# Side-chain replacements in a minibinder against maleylacetoacetate isomerase 2

The target was the GST C-terminal domain of probable maleylacetoacetate isomerase 2 from Drosophila melanogaster.

Target sequence: DVHKRAKVREIVEIICSGIQPLQNLIVLIHVGEEKKKEWAQHWITRGFRAVEKALSTSAGKYCVGDEISMADCCLVPQVFNARRFHVDLRPYPIILRIDRELESNPAFRAAHPSNQPDCPP

Starting minibinder, 64 residues: MNYELFVKEFNRFAKEYGFEPDERLEMLFETSKRSVEGMSDIETDEDLTDFIKDFLKEAKKLFN

Modelled complex:
Amino acid sequence: DVHKRAKVREIVEIICSGIQPLQNLIVLIHVGEEKKKEWAQHWITRGFRAVEKALSTSAGKYCVGDEISMADCCLVPQVFNARRFHVDLRPYPIILRIDRELESNPAFRAAHPSNQPDCPP
Amino acid sequence: MNYELFVKEFNRFAKEYGFEPDERLEMLFETSKRSVEGMSDIETDEDLTDFIKDFLKEAKKLFN
């Protein structure tokens, strides 16, 4: 579906082009951990506001309707990063619901193990 | 996006916030440009200006 593919690209672009380059700037410069956290929190929060808005019109069971797409593959690692930087996720109920749905989906976990948000030491 | 406005506003706020024209500022320019291209909530010229101002204000905190 052309409309569904466009929605997938929109969400992927917000996360991978709109959040991650700003979030990852701190990898390229030497700043203290407090500043890294504040920087990441700022840009993840801004980006998740846009993702949540996009999901309000696109989401079904997953980011775009009821089938897993690249948007879901980008979302899960970004939610993991948000938690690592202690971002308050309560304003993003659709993001949280989809993250939970994907966590509990055996086919998603089997197909995308490298997208797991946490690899405990 | 409105590239001419982006460049103009970036240079204006970079000067206003006291950034030196070095490799660090070039990195900030390229990073912010790439990010804007993915931001669907930047719809107007005012949105673009607001983002650039916010970005450079936050970036200045990293280097103080």

The site was largely helical. Binder helix 2 lay against target Pro21, Leu22 and Leu25, and the following loop reached target Arg46 and Arg49. Binder helix 3 covered target Trp39, His42 and Trp43 and ended beside target Ile29 and Val31.

All structures and binding outcomes here were computed, not measured. Each variant was built on the running best and compared with it, and replacements were carried forward only where stated.

## L62Y

Binder Leu62, near the end of helix 3, touched target Ile29, Val31 and Trp39. L62Y weakened predicted binding. Tyrosine kept target Trp39 but exchanged Ile29 and Val31 for Ile26 and Lys35, and the backbone of binder Lys61 lost its hydrogen bond to target Lys35. The ring probably fitted this nonpolar patch less well than leucine.

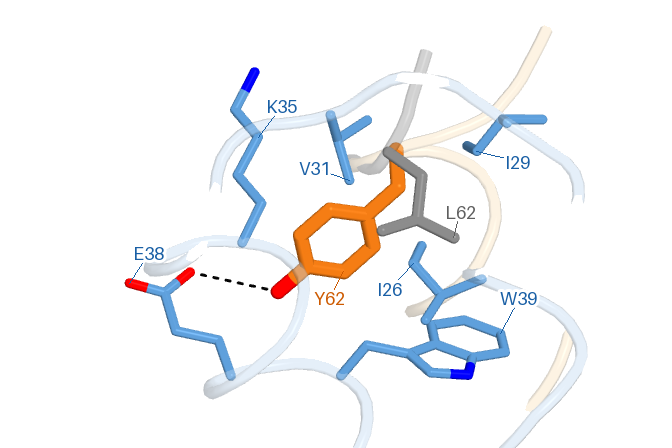
L62Y near target Ile29, Val31, Lys35 and Trp39, with the old side chain gray, the new one orange and target residues blue. Dashes in these pictures mark polar contacts in a single prediction; the text follows the consensus of the predictions, so the two can differ.

## M27L

Binder Met27 in helix 2 rested against target Leu25, Leu28 and Ile29. The computed verdict on M27L was essentially unchanged binding. Leucine retained the target leucines but lost Ile29, suggesting that methionine's longer reach was dispensable.

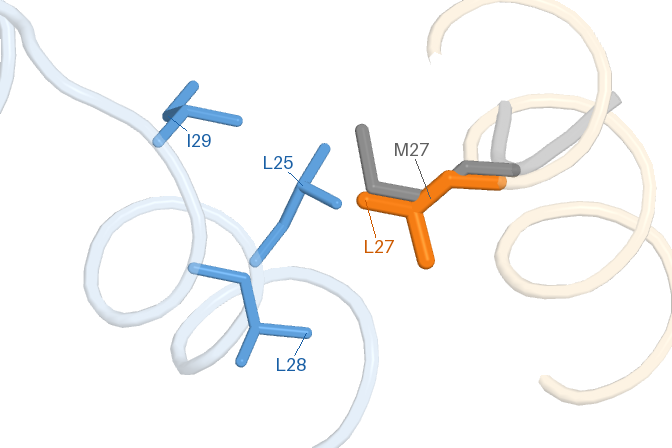
M27L beside target Leu25, Leu28 and Ile29.

## S32V+S40V+E58N

Binder Ser32 in helix 2 grazed target Leu22, and Ser40 in the binder's loop touched target Ile14. Binder Glu58 in helix 3 lay across target Trp39, His42 and Trp43. The combination made predicted binding much weaker. No reliable bound arrangement emerged, so contacts could not identify the cause.

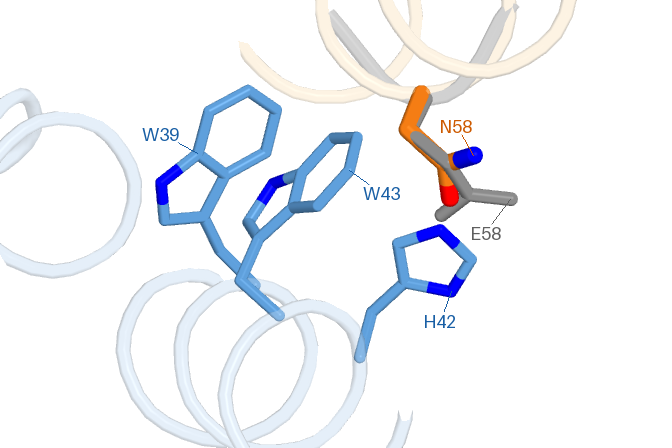
E58N with target Trp39, His42 and Trp43.

## D41E+I42L+E58D

In the binder's loop, Asp41 formed salt bridges with target Arg46 and Arg49, and Ile42 brushed target Arg46. Binder Glu58 touched target Trp39, His42 and Trp43. These replacements greatly weakened modelled binding. Binder Glu41 lost target Arg49, while binder Asp58 hydrogen-bonded to target His42 but lost Trp43. Charge was conserved, so side-chain geometry probably mattered, although no replacement was isolated.

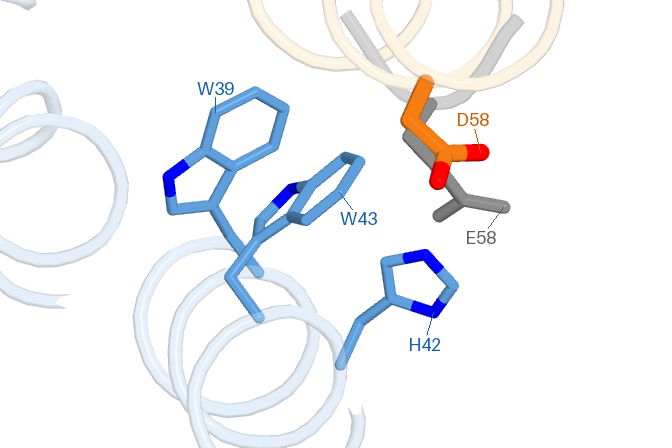
E58D beside target Trp39, His42 and Trp43.

## L28F+T31I+F55R

In binder helix 2, Leu28 grazed target Leu25, and Thr31 touched target Pro21, Leu22 and Leu25. Binder Phe55 in helix 3 met target Leu22, Trp39 and Trp43. The predicted verdict was roughly unchanged binding. However, the binder adopted a different pose, with its Phe28 against target Cys73 and Pro77 and its Ile31 and Arg55 making no lasting contact. The result therefore did not show that the original interface tolerated these replacements.

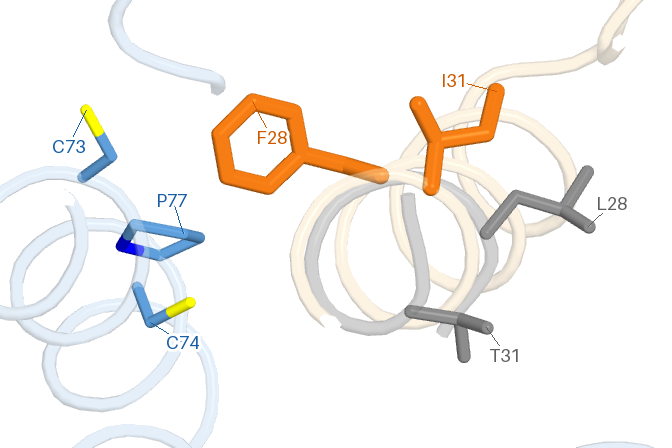
L28F and T31I with target Cys73, Cys74 and Pro77, the old binder superimposed on the new pose.

## S35L

Binder Ser35 in helix 2 sat against target Leu22. S35L made predicted binding much weaker. Leucine added target Pro21, but binder Thr31 lost target Pro21 and Leu22, and binder Met27 lost target Leu28. The extra bulk probably disturbed the seating of the helix.

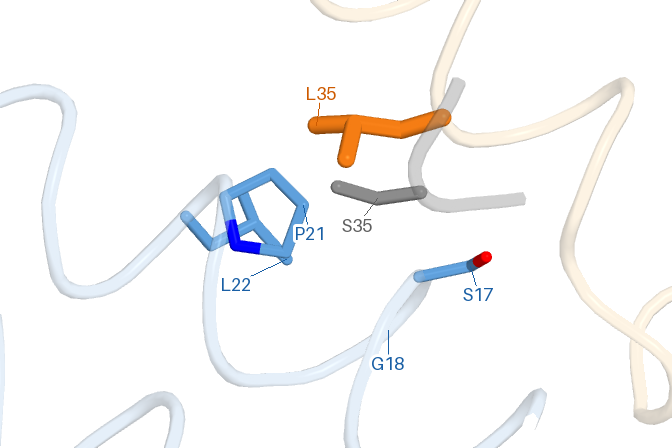
S35L among target Ser17, Gly18, Pro21 and Leu22.

## F55Y+E58L+L62E

Binder Phe55, Glu58 and Leu62 all touched target Trp39 from helix 3, with Leu62 also reaching target Ile29 and Val31. The combination sharply weakened computed binding. Binder Tyr55 and Leu58 kept their predecessors' partners, whereas Glu62 lost target Ile29 and Val31 and lay near target Glu38. Charge repulsion and lost nonpolar packing were plausible causes, but the other replacements may have contributed.

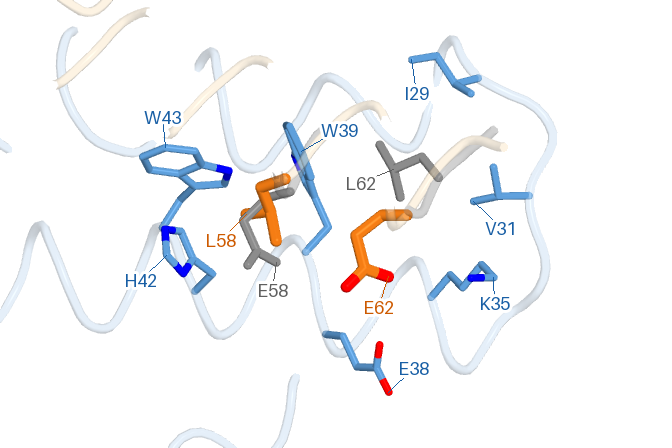
L62E and E58L with target Ile29, Val31, Glu38, Trp39, His42 and Trp43.

## N11Y

Binder Asn11 in helix 1 had no persistent target contact. The verdict on N11Y was improved predicted binding, and the variant became the running best. Tyrosine made no lasting contact either, and the backbone hydrogen bond from binder Lys61 to target Lys35 disappeared. The contacts did not explain the gain.

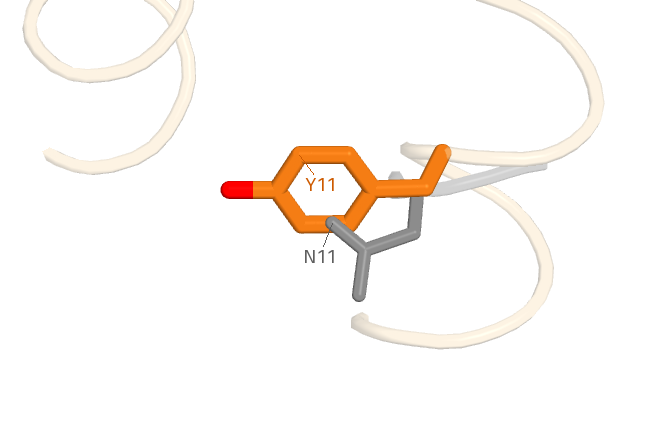
N11Y, with no target residue close enough to be drawn.

## L62S

Binder Leu62 now touched target Ile29, Val31, Lys35 and Trp39. L62S made modelled binding far weaker. The binder could not be placed with confidence, which suggested that small, polar serine could not supply the nonpolar packing that anchored this end of helix 3.

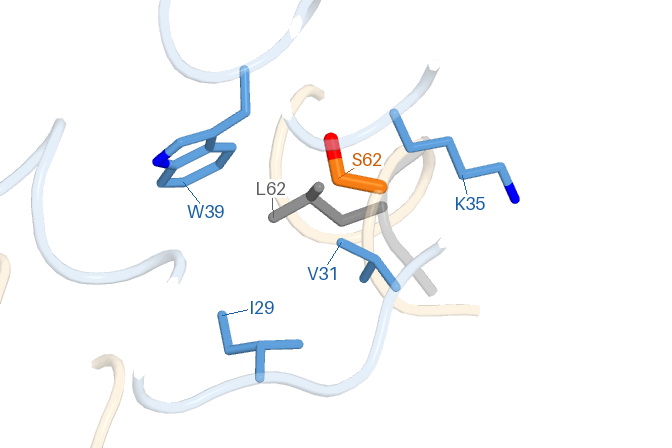
L62S with target Ile29, Val31, Lys35 and Trp39.

## E58P

Binder Glu58 lay along the rings of target Trp39, His42 and Trp43. E58P greatly weakened predicted binding. Proline retained only Trp39 of these partners. It probably lacked the necessary reach and, having no backbone amide hydrogen, may also have strained helix 3.

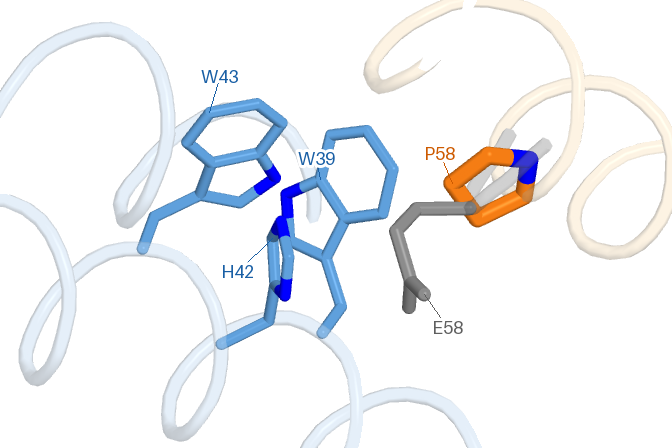
E58P beside target Trp39, His42 and Trp43.

## G38A

Binder Gly38, at the end of helix 2, made only glancing contact with target Glu13, Ile14, Ser17 and Gly18. The computed verdict was improved binding, and G38A joined N11Y in the running best. Alanine settled against target Glu13 and Ser17, and binder Ser35 gained a hydrogen bond to the backbone of target Gly18. The methyl group probably filled a small gap and may have steadied the helix.

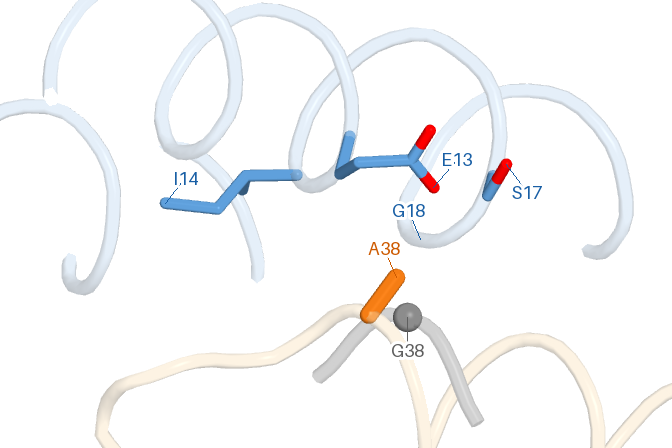
G38A among target Glu13, Ile14, Ser17 and Gly18.

## K57E+E58Q+K60H

In binder helix 3, Lys57 and Lys60 had no stable target partners, while Glu58 touched target Trp39, His42 and Trp43. The combination made predicted binding stronger, and all three replacements were carried forward. Binder Gln58 kept the same partners, and Glu57 and His60 gained none. Glutamine preserved glutamate's length without its charge, but the contacts neither explained the gain nor assigned it to one replacement.

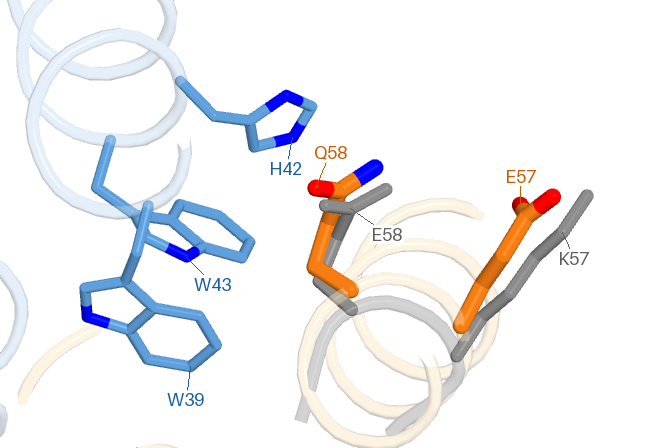
E58Q and K57E with target Trp39, His42 and Trp43.

## E43K

Glu43 in the binder's loop formed a salt bridge with target Lys53. E43K had no appreciable effect on predicted binding. Lysine found no regular partner, so the bridge apparently contributed little, as is common for ion pairs exposed to water.

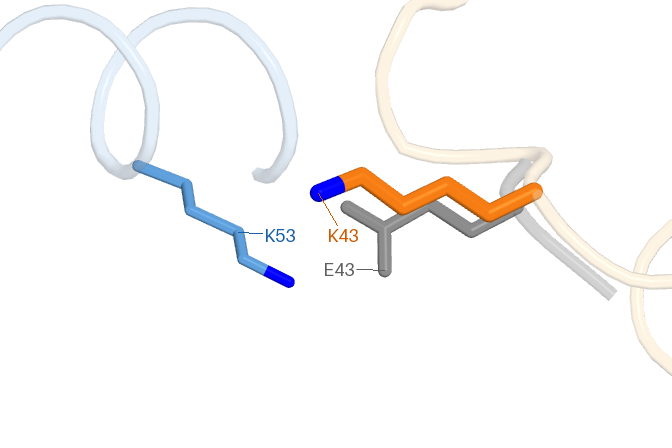
E43K near target Lys53.

## A38L+F51L+Q58N

Binder Ala38 touched target Glu13 and Ser17. In binder helix 3, Phe51 met target Trp43 and Arg46, and Gln58 met target Trp39, His42 and Trp43. The modelled verdict was greatly reduced binding. Both leucines kept the existing partners, while binder Asn58 hydrogen-bonded to target His42 but lost Trp43. Binder Met39 lost target Gly18 and Gly47, and binder Ser40 lost a hydrogen bond to target Glu10. Crowding at position 38 and shortening at 58 were both possible causes.

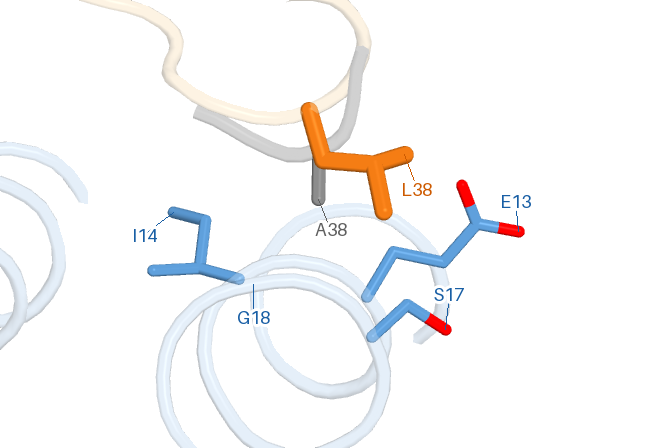
A38L among target Glu13, Ile14, Ser17 and Gly18.

## I42V

Ile42 in the binder's loop only skimmed target Arg46. I42V left predicted binding little different. Valine was equally peripheral, and the loss of contacts between binder Phe51 and target Arg46, and between binder Leu62 and target Val31, appeared tolerable.

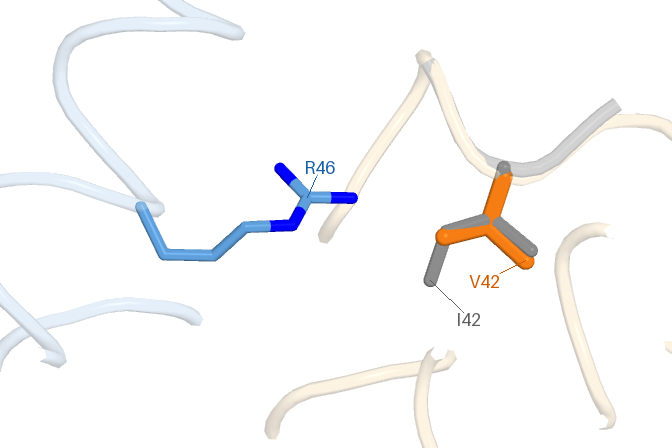
I42V near target Arg46.

## T31V+D54N+L62W

Binder Thr31 touched target Pro21, Leu22 and Leu25. In binder helix 3, Asp54 hydrogen-bonded to target His42, and Leu62 met target Ile29, Val31, Lys35 and Trp39. The replacements severely weakened computed binding, and no dependable pose was found. Tryptophan may have been too large for position 62, but its effect could not be separated from the others.

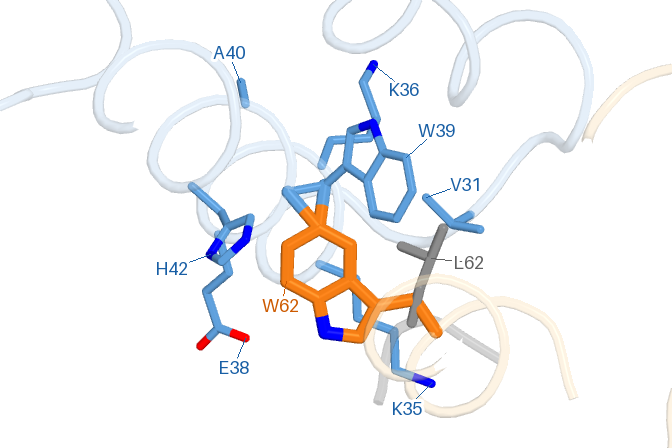
L62W with target Val31, Lys35, Glu38 and Trp39.

## T31I

Binder Thr31 in helix 2 faced target Pro21, Leu22 and Leu25. The predicted verdict on T31I alone was essentially unchanged binding. Isoleucine kept the target leucines and lost Pro21. Its similar branching probably suited this nonpolar surface, and the hydroxyl seemed unnecessary.

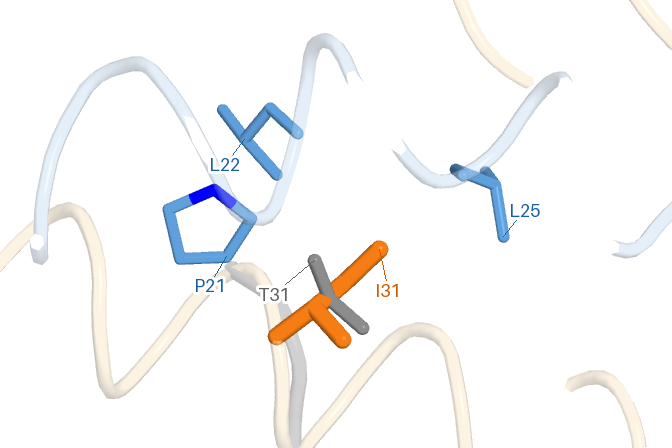
T31I beside target Pro21, Leu22 and Leu25.

## Y17N+E46Q+L56I

Binder Tyr17 in helix 1, and Glu46 and Leu56 in helix 3, made no sustained contact with the target. The combination left modelled binding about the same. The new residues also stayed off the interface, which probably accounted for the result.

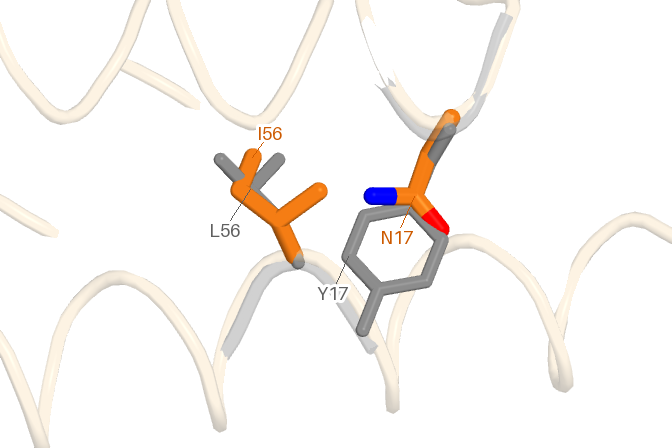
Y17N and L56I, with no target residue near enough to be drawn.

## A59E+L62F+F63Y

At the end of binder helix 3, Ala59 touched target Trp39, Leu62 touched target Ile29, Val31, Lys35 and Trp39, and Phe63 touched target Ile29. The combination greatly weakened predicted binding. Binder Glu59 only grazed the target, Phe62 exchanged target Ile29 and Val31 for Glu38, and Tyr63 had no lasting partner. Binder Phe55 also lost target Trp39. Together, the replacements probably loosened this nonpolar cluster.

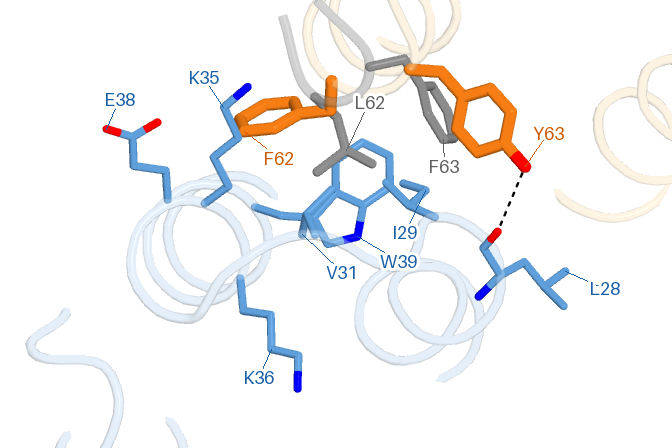
L62F and F63Y with target Ile29, Val31, Lys35, Glu38 and Trp39.

## Final design

The overall best design carried N11Y+G38A+K57E+E58Q+K60H. Its predicted binding was far better than that of the starting design, and its interface was modelled with confidence.

Final sequence: MNYELFVKEFYRFAKEYGFEPDERLEMLFETSKRSVEAMSDIETDEDLTDFIKDFLEQAHKLFN

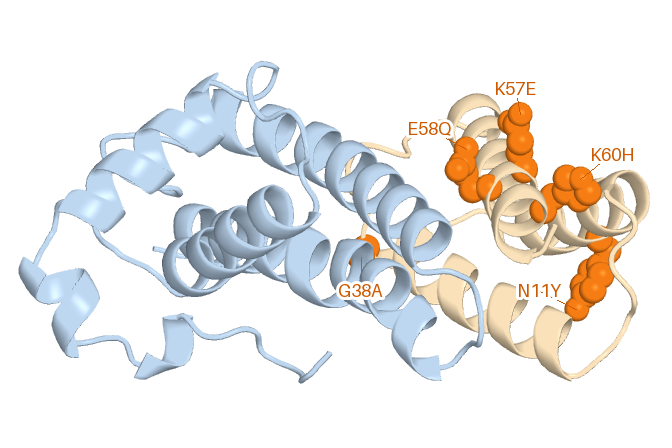
The final complex, with the target pale blue, the binder pale orange and side chains that differ from the start as orange spheres.

## What the target wants from a binder

The predictions favored a helix 3 that covered target Trp39, His42 and Trp43 and reached Ile29 and Val31. Binder position 62 was best served by leucine, since tyrosine and serine each fared worse alone. Position 58 suited glutamine or glutamate, which spanned the target's rings, and did not suit proline. Variants with asparagine, aspartate or leucine there also fared poorly, though all carried other replacements. Binder Phe51, Phe55, Ala59 and Phe63 supplied further nonpolar packing, and Asp54 a hydrogen bond, but none was tested alone.

Near target Ser17 and Gly18, the predictions favored small binder residues: serine over leucine at 35, and alanine over glycine at 38. Binder Asp41 paired with target Arg46 and Arg49, although its contribution was not isolated. Binder positions 27, 31, 42 and 43 each tolerated a replacement, and Tyr11 was favored for reasons the contacts did not reveal.

The predictions argued against bulk at binder position 35, proline at 58, and aromatic or small polar side chains at 62. More tentatively, they disfavored shortening residue 58 or placing negative charge beside target Glu38.